Interviewer: The target is peptide methionine sulfoxide reductase MsrA, with the sequence: MEQGKFTGAGLETIILGGGCFWCTEAVFVQVRGITDVESGYSNGHVNKPTYEQVCTGTTGHNEVVKLVYDPAQISLRAILEIFFVIHDPTTLNRQGNDSGTQYRSGIYYSTPEQKQMAEDIVRELNDQKLFGKPVVTEVLPVANYSAAEEYHQDFFEKNPNQGYCMAVAGPKVAKFRKTFSEYAKA

The starting minibinder is: QMSVNEIAKLAERLGPQALAEAQYLVDKGDKKFLDDFRNASKKQQERLLKLLKKYGFDDAYDKLKAIADQ

A model of the two together, with the target as the first chain:
Amino acid sequence: MEQGKFTGAGLETIILGGGCFWCTEAVFVQVRGITDVESGYSNGHVNKPTYEQVCTGTTGHNEVVKLVYDPAQISLRAILEIFFVIHDPTTLNRQGNDSGTQYRSGIYYSTPEQKQMAEDIVRELNDQKLFGKPVVTEVLPVANYSAAEEYHQDFFEKNPNQGYCMAVAGPKVAKFRKTFSEYAKA
Amino acid sequence: QMSVNEIAKLAERLGPQALAEAQYLVDKGDKKFLDDFRNASKKQQERLLKLLKKYGFDDAYDKLKAIADQ
């Protein structure tokens, strides 16, 4: 069951794109049961791109976080519920004021079970019309992931008073802690 | 490694995420980047400084402002 993953015994990995990875990282580092969060690029055709290359919009890469989680502490369903609460999954190639294919909504899975859970949740969200518009989140197998530059890692933690962090990332963290208090780290 | 002008152009188009490299290079005292800034025109220096201030990169702003005022 653990074969073919980067994790230790019992740990699993999922890769999520929900806009600027400063925001997504800021939330998921606060989540109980997530043991590692790494900001990166995924599902484009350029190998190990730089931030500058991704910003051209020509590499196919999305800004993502790689999450390592303990399924005994948090389910993939809970992770994906958090994900859909903290970003807008209805705007093609955009998240708020951030426009570009690198800001698209995406779930990049490693197992058939993860694929099925992601597809089920997207179907449920559309059936319930929870967002009032169709969910445009892509659900694809993970491909060509690489870590982002070190200066992007832990950006919110290192820069809590920076303007974008206060205006955009901080409110998403607050929304997470209010909505999912049972999963919030102390 | 982006130049002063490349960072400024990208930040004007995409916002503060592009300024993270400038903050990093200033914080580590990267000689190539600081020399690029010193040799930049006054207009080019002010372009980057304005963006750093706009987006709340205060420490990087202060360090580069000190260089510009030399």
């Amino acid at each position: 069951m653990e074969q073919g993953k980067f994790t230790g015994a019992g740990l699993e990995t999922i890769i999520l794109g929900g806009g600027c990875f400063w925001c997504t990282e800021a939330v998921f580092v606060q989540v109980r049961g997530i043991t590692d969060v790494e900001s990166g690029y995924s599902n484009g055709h350029v190998n190990k791109p730089t931030y500058e290359q991704v910003c051209t919009g020509t590499t196919g890469h999305n800004e993502v976080v790689k999450l390592v989680y303990d399924p005994a502490q948090i389910s993939l369903r809970a992770i994906l519920e958090i994900f859909f609460v903290i970003h807008d999954p209805t705007t093609l190639n955009r998240q708020g004021n951030d426009s570009g294919t690198q800001y698209r909504s995406g779930i990049y899975y490693s197992t058939p079970e993860q694929k099925q859970m992601a597809e089920d949740i997207v179907r449920e969200l559309n059936d319930q019309k929870l967002f009032g518009k169709p969910v445009v989140t892509e659900v694809l197998p993970v491909a060509n992931y690489s870590a982002a530059e070190e200066y992007h890692q832990d950006f919110f933690e290192k820069n809590p008073n920076q303007g974008y962090c206060m205006a955009v990332a901080g409110p998403k963290v607050a929304k997470f802690r209010k909505t999912f208090s049972e999963y919030a780290k102390a | 490694q982006m130049s002063v002008n490349e960072i400024a152009k990208l930040a004007e188009r995409l916002g503060p995420q592009a300024l993270a490299e400038a903050q990093y290079l200033v914080d580590k005292g990267d000689k190539k980047f600081l020399d690029d800034f010193r040799n930049a025109s006054k207009k080019q220096q002010e372009r980057l400084l304005k963006l750093l201030k706009k987006y709340g990169f205060d420490d990087a702003y202060d360090k580069l402002k000190a260089i510009a005022d030399q």

Designer: All structures and outcomes here are computed predictions, and none is confirmed by experiment.

Interviewer: What does Glu6His+Leu10Tyr+Asp36Glu do to the binder?

Designer: It scores above the start and becomes the template. In helix 1, Glu6 sits near the target's Glu52, another negative charge, whereas His6 hydrogen bonds to it. Leu10 rests against the target's Tyr51 and Cys55, and Tyr10 keeps the Cys55 contact. Position 36, in helix 3, makes no lasting contact either way. Relief of charge repulsion is a plausible cause, but no substitution is isolated.

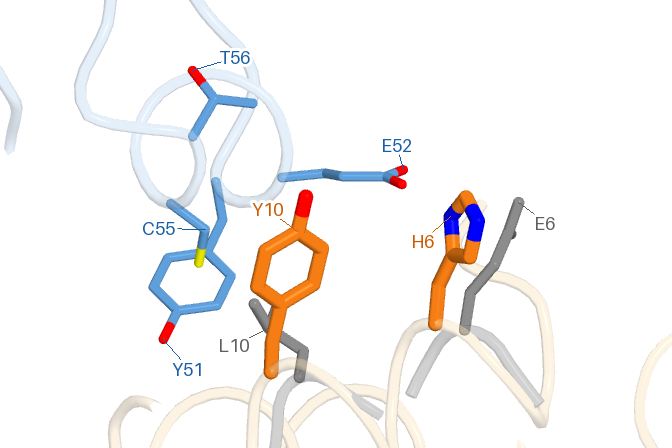
Leu10Tyr and Glu6His, with old side chains gray and new ones orange, beside target Tyr51, Glu52, Cys55 and Thr56 in blue. Each close-up shows one of several predicted models, with close polar atoms joined by dashes; a bond that most other predictions lack is treated as absent in the text.

Interviewer: And Leu14Arg, in helix 1?

Designer: It scores far below the template. Leu14 lies against the target's Cys55, and with arginine the binder has no reliable placement. A long, charged side chain probably suits this nonpolar contact poorly.

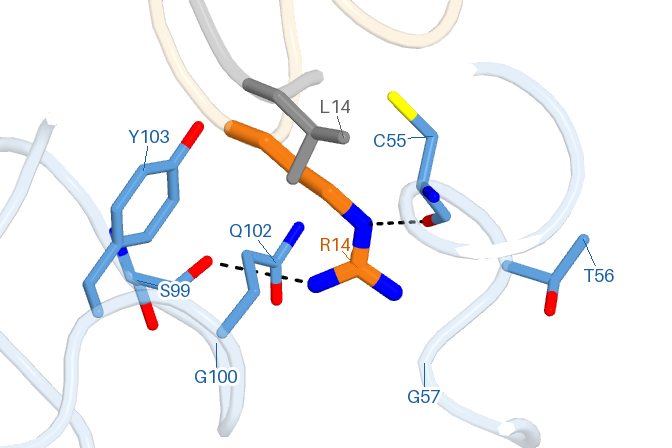
Leu14Arg near target Cys55, Ser99 and Tyr103.

Interviewer: What about Ala18Pro, in helix 2?

Designer: The predicted effect is large and positive, so this is the new template. Ala18's backbone hydrogen bond to the target's Tyr51 goes, and proline only grazes Tyr51 and Cys55. However, binder Gln17 now hydrogen bonds to that tyrosine, and binder Leu14 gains a backbone hydrogen bond with the target's Ser99, while some contacts of binder Glu21, Tyr55 and Phe57 disappear. Proline often fits near the start of a helix, and its rigidity may settle its neighbours into better positions.

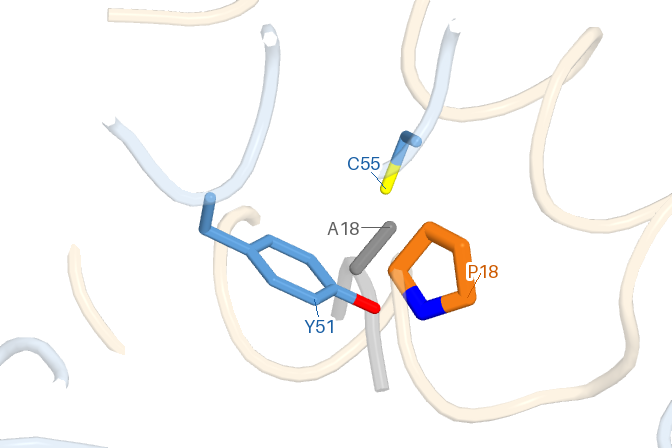
Ala18Pro beside target Tyr51 and Cys55.

Interviewer: How does Glu21Phe fare, further along that helix?

Designer: It is a much poorer predicted binder. Glutamate's hydrogen bond to the target's Tyr151 gives way to packing against the same residue. The lost bond, the bulk of the ring, or both could be responsible.

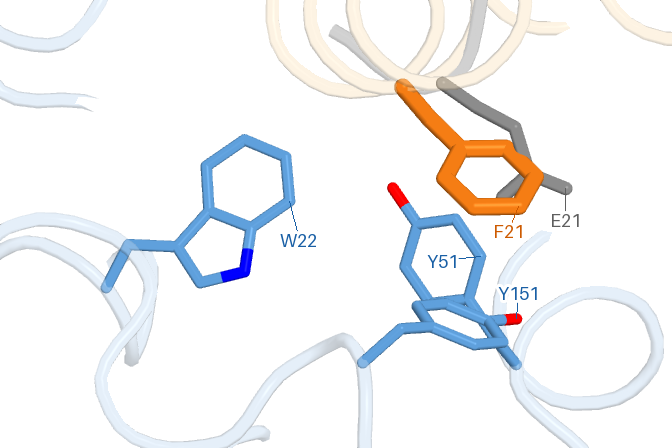
Glu21Phe near target Trp22, Tyr51 and Tyr151, with the old binder laid onto the new pose.

Interviewer: What happens with Met2Tyr, in the N-terminal loop?

Designer: It is predicted to be very harmful. Met2 nestles against the target's Tyr51 and Glu52, while the variant's docking is uncertain. A flexible methionine may adapt to this surface in a way a rigid ring cannot.

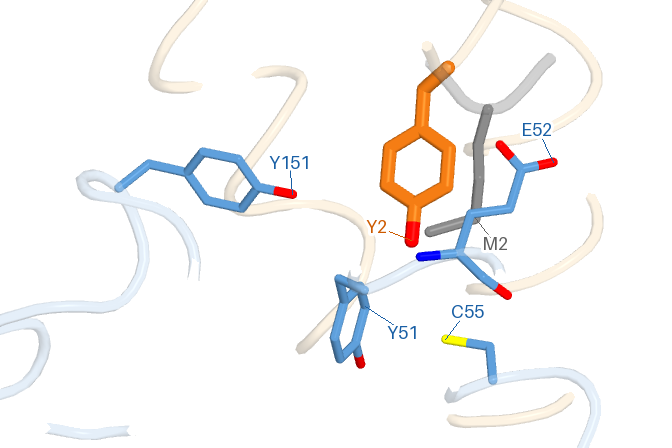
Met2Tyr near target Tyr51, Glu52, Cys55 and Tyr151.

Interviewer: And Glu21Arg?

Designer: That scores far below the template. Where glutamate hydrogen bonds to the target's Tyr151, arginine brings extra length and the opposite charge. No dependable pose emerges, so the contacts cannot say which matters.

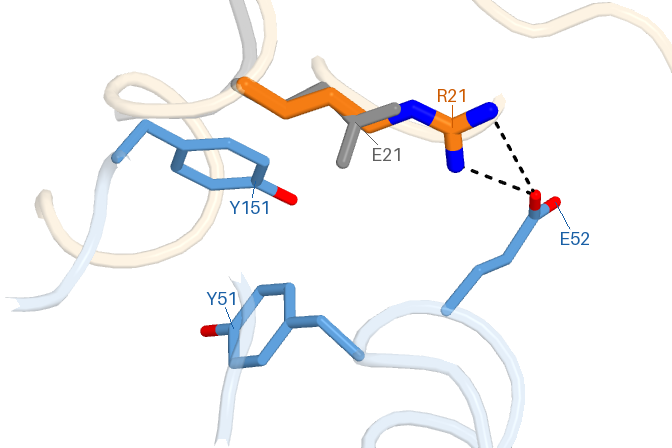
Glu21Arg near target Tyr51, Glu52 and Tyr151.

Interviewer: What does Tyr10Phe+Leu14Ile do in helix 1?

Designer: It is predicted to be harmless, scoring about level with the template, which stays unchanged. Phe10 keeps tyrosine's current contacts with the target's Glu52 and Cys55 and adds Thr56. Ile14 retains the contact with target Cys55 and the backbone bond to Ser99, and also reaches Tyr103. This patch seems to accept similar hydrophobic shapes, and extra contacts need not bring a gain.

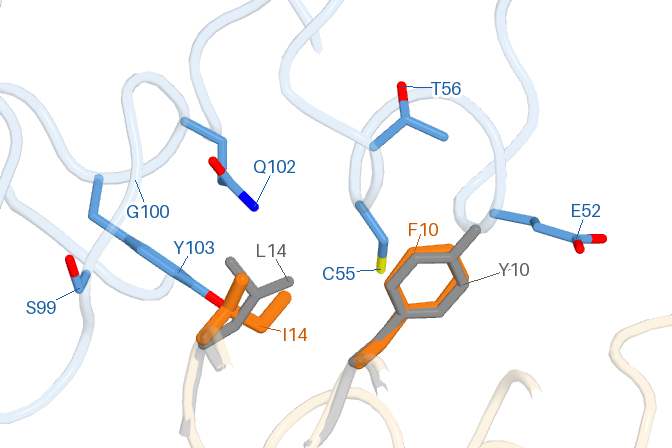
Leu14Ile and Tyr10Phe beside target Glu52, Cys55, Thr56, Ser99 and Tyr103.

Interviewer: How about Gln17Ile+Tyr24Ile, both in helix 2?

Designer: The predicted effect is strongly negative, with no trustworthy placement. In the template, Gln17 fits among the target's Cys20, Trp22, Tyr51 and His152 and hydrogen bonds to Tyr51, Glu63 and Tyr103. Binder Tyr24 leans on the target's Tyr151. Isoleucine's side chain cannot make the glutamine's hydrogen bonds, a likely cost, though losing the ring at 24 may contribute.

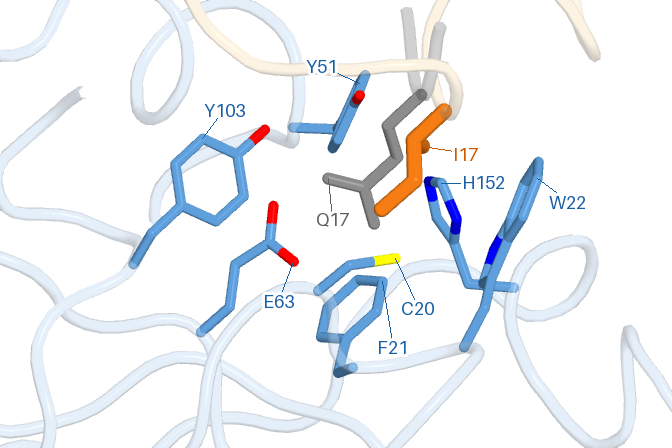
Gln17Ile among target Cys20, Trp22, Tyr51, Glu63, Tyr103 and His152.

Interviewer: And Pro16Ala+Gln17Gly+Tyr24Phe, in the same helix?

Designer: This variant is a poorer predicted binder. Ala16 keeps proline's contact with the target's Tyr164 and adds Trp22, and Phe24 still meets the target's Tyr151. Gly17 only skims the pocket, losing the glutamine's hydrogen bonds, and binder Leu14 loses its backbone bond to target Ser99. The emptied pocket is the likeliest cause, although the three effects cannot be separated.

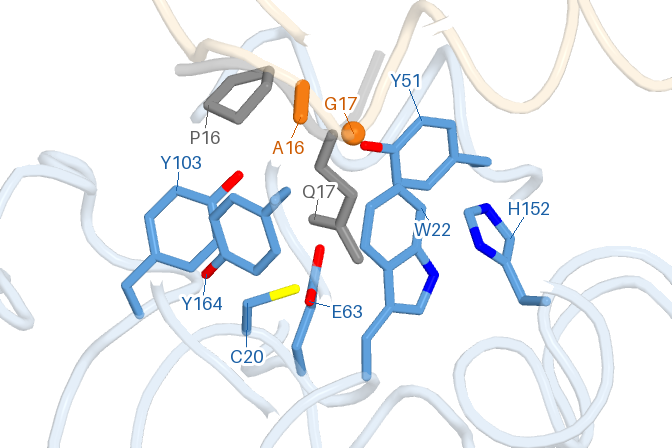
Gln17Gly and Pro16Ala near target Trp22, Tyr51, Glu63, Tyr103 and Tyr164.

Interviewer: What comes of Tyr24Met+Phe57Thr?

Designer: It scores far below the template, and its position on the target is unresolved. Two aromatic side chains go together: Tyr24, against the target's Tyr151, and the loop residue Phe57, against the target's Gln162. Either ring may provide packing that its replacement cannot.

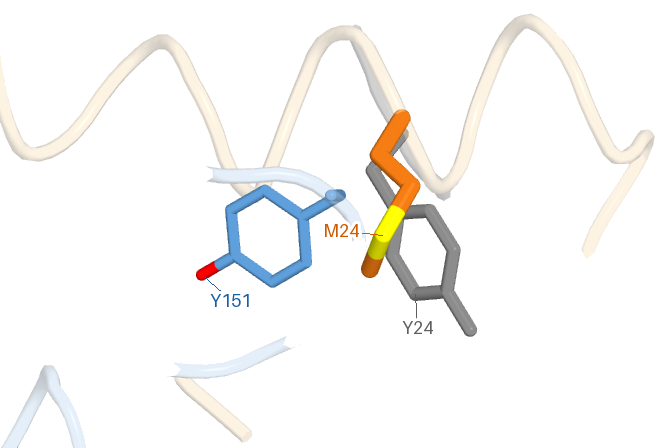
Tyr24Met beside target Tyr151, with the variant laid onto the earlier design's pose.

Interviewer: And Met2Val+Gln17Val+Gln23Thr?

Designer: The combination is predicted to be very harmful and gives no reliable complex. Short, branched side chains replace Met2, which touches the target's Tyr51 and Glu52, Gln17 in the pocket, and Gln23, which hydrogen bonds from helix 2 to the target's Asn159. Lost reach and lost hydrogen bonds could both matter.

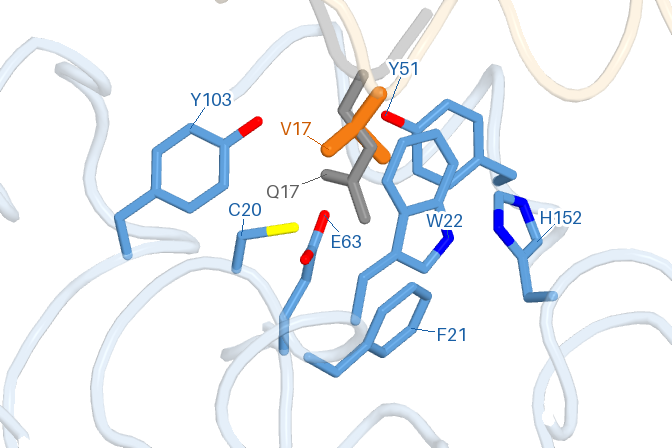
Gln17Val among target Cys20, Trp22, Tyr51, Glu63, Tyr103 and His152.

Interviewer: What does Glu21Met do?

Designer: It makes a much poorer predicted binder. Like phenylalanine, methionine lies against the target's Tyr151 without glutamate's hydrogen bond. Hydrophobic contact from a long side chain apparently does not compensate.

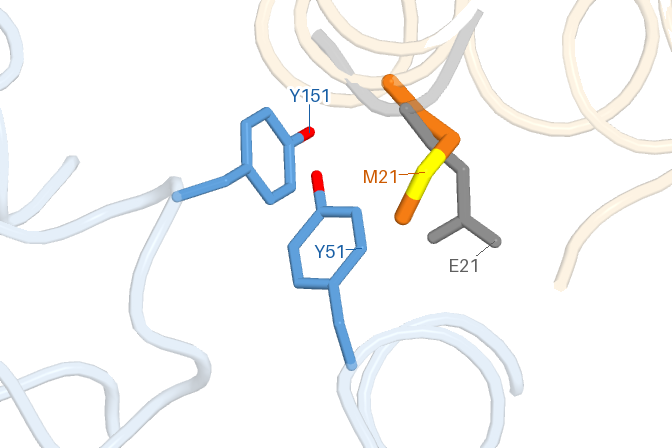
Glu21Met beside target Tyr51 and Tyr151.

Interviewer: How does Gly15His+Tyr55Gln turn out?

Designer: Its predicted effect is large and negative, leaving the pose in doubt. Gly15, in the loop before helix 2, brushes the target's Asn97 and Asp98, and Tyr55, in helix 4, makes a backbone hydrogen bond to the target's Gln162. Histidine may crowd the turn or strain a backbone shape that glycine allows, but the substitution at 55 could also be responsible.

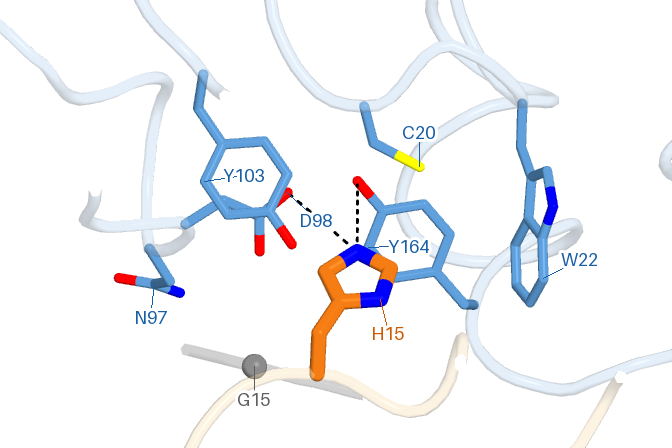
Gly15His near target Trp22, Asn97, Asp98 and Tyr103.

Interviewer: What about Arg13Gln+Glu21Val?

Designer: The pair is predicted to be helpful and is carried into the template. In helix 1, Arg13's hydrogen bond to the backbone of target Cys55 is lost, and Gln13 makes only glancing contact with target Ser99. Val21 trades the hydrogen bond to the target's Tyr151 for packing against both Tyr51 and Tyr151. Binder Tyr10 also loses contact with target Glu52. Glutamate's bond is therefore dispensable in this setting. Compact valine may fit the two rings better than longer side chains do, though Gln13's share is unknown.

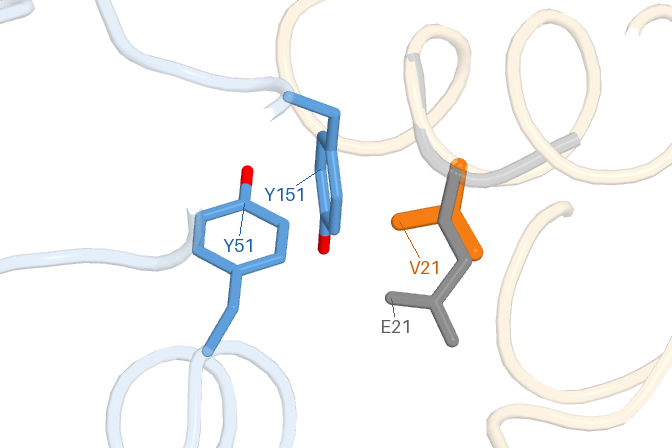
Glu21Val beside target Tyr51 and Tyr151.

Interviewer: And Gln17Phe+Val21Ser+Tyr24Val, along helix 2?

Designer: It scores far below the template, with no convincing placement. Phenylalanine puts a bulky, nonpolar ring where Gln17 makes hydrogen bonds. Serine offers less hydrophobic surface than Val21 to the target's Tyr51 and Tyr151, and Val24 lacks the ring that meets the latter. Any of these could contribute.

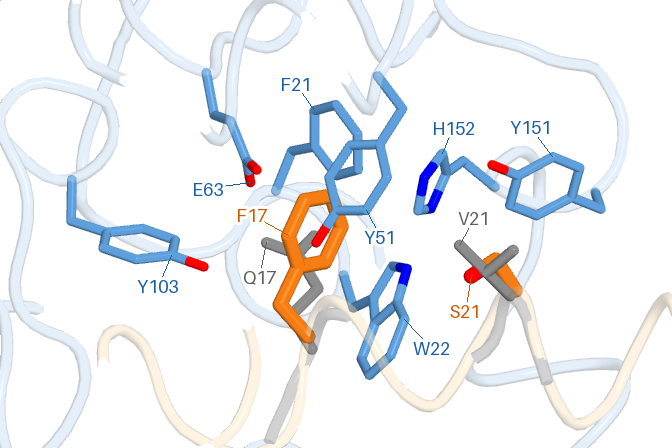
Gln17Phe and Val21Ser near target Trp22, Tyr51, Glu63, Tyr103 and Tyr151, with the variant laid onto the earlier design's pose.

Interviewer: Which design is best overall?

Designer: The one carrying Glu6His+Leu10Tyr+Arg13Gln+Ala18Pro+Glu21Val+Asp36Glu. It scores far above the start and has a confidently predicted interface.

Its sequence is: QMSVNHIAKYAEQLGPQPLAVAQYLVDKGDKKFLDEFRNASKKQQERLLKLLKKYGFDDAYDKLKAIADQ

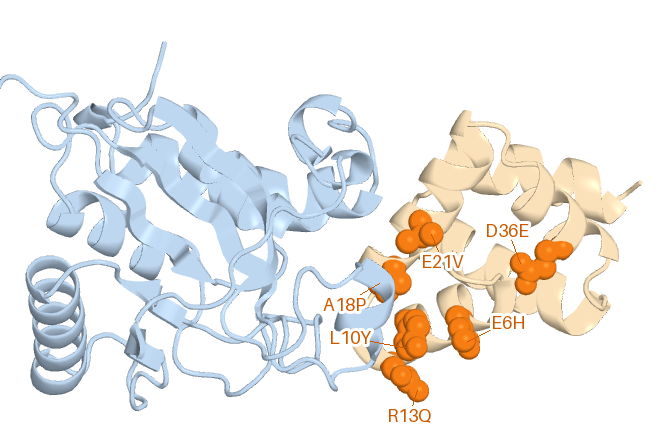
The whole final complex, with the target pale blue, the binder pale orange and side chains that differ from the start as orange spheres.

Interviewer: What does this target want from a binder?

Designer: The predictions favor glutamine at binder position 17, hydrogen bonding to the target's Tyr51, Glu63 and Tyr103. Every variant replacing it scores lower, though each carries other substitutions. Proline at 18 gives the only gain traceable to a single substitution. At 21, valine, seen alongside Gln13, suits the target's Tyr51 and Tyr151, while phenylalanine, methionine and arginine are strongly disfavored.

In helix 1, they favor an aromatic residue at 10 and leucine or isoleucine at 14 over the target's Cys55, and probably histidine rather than an acid at 6, facing the target's Glu52. Avoid arginine at 14, and keep methionine rather than tyrosine at 2. On the weaker evidence of combined substitutions, they also favor retaining the binder's Gly15, Gln23 and aromatic rings at 24, 55 and 57.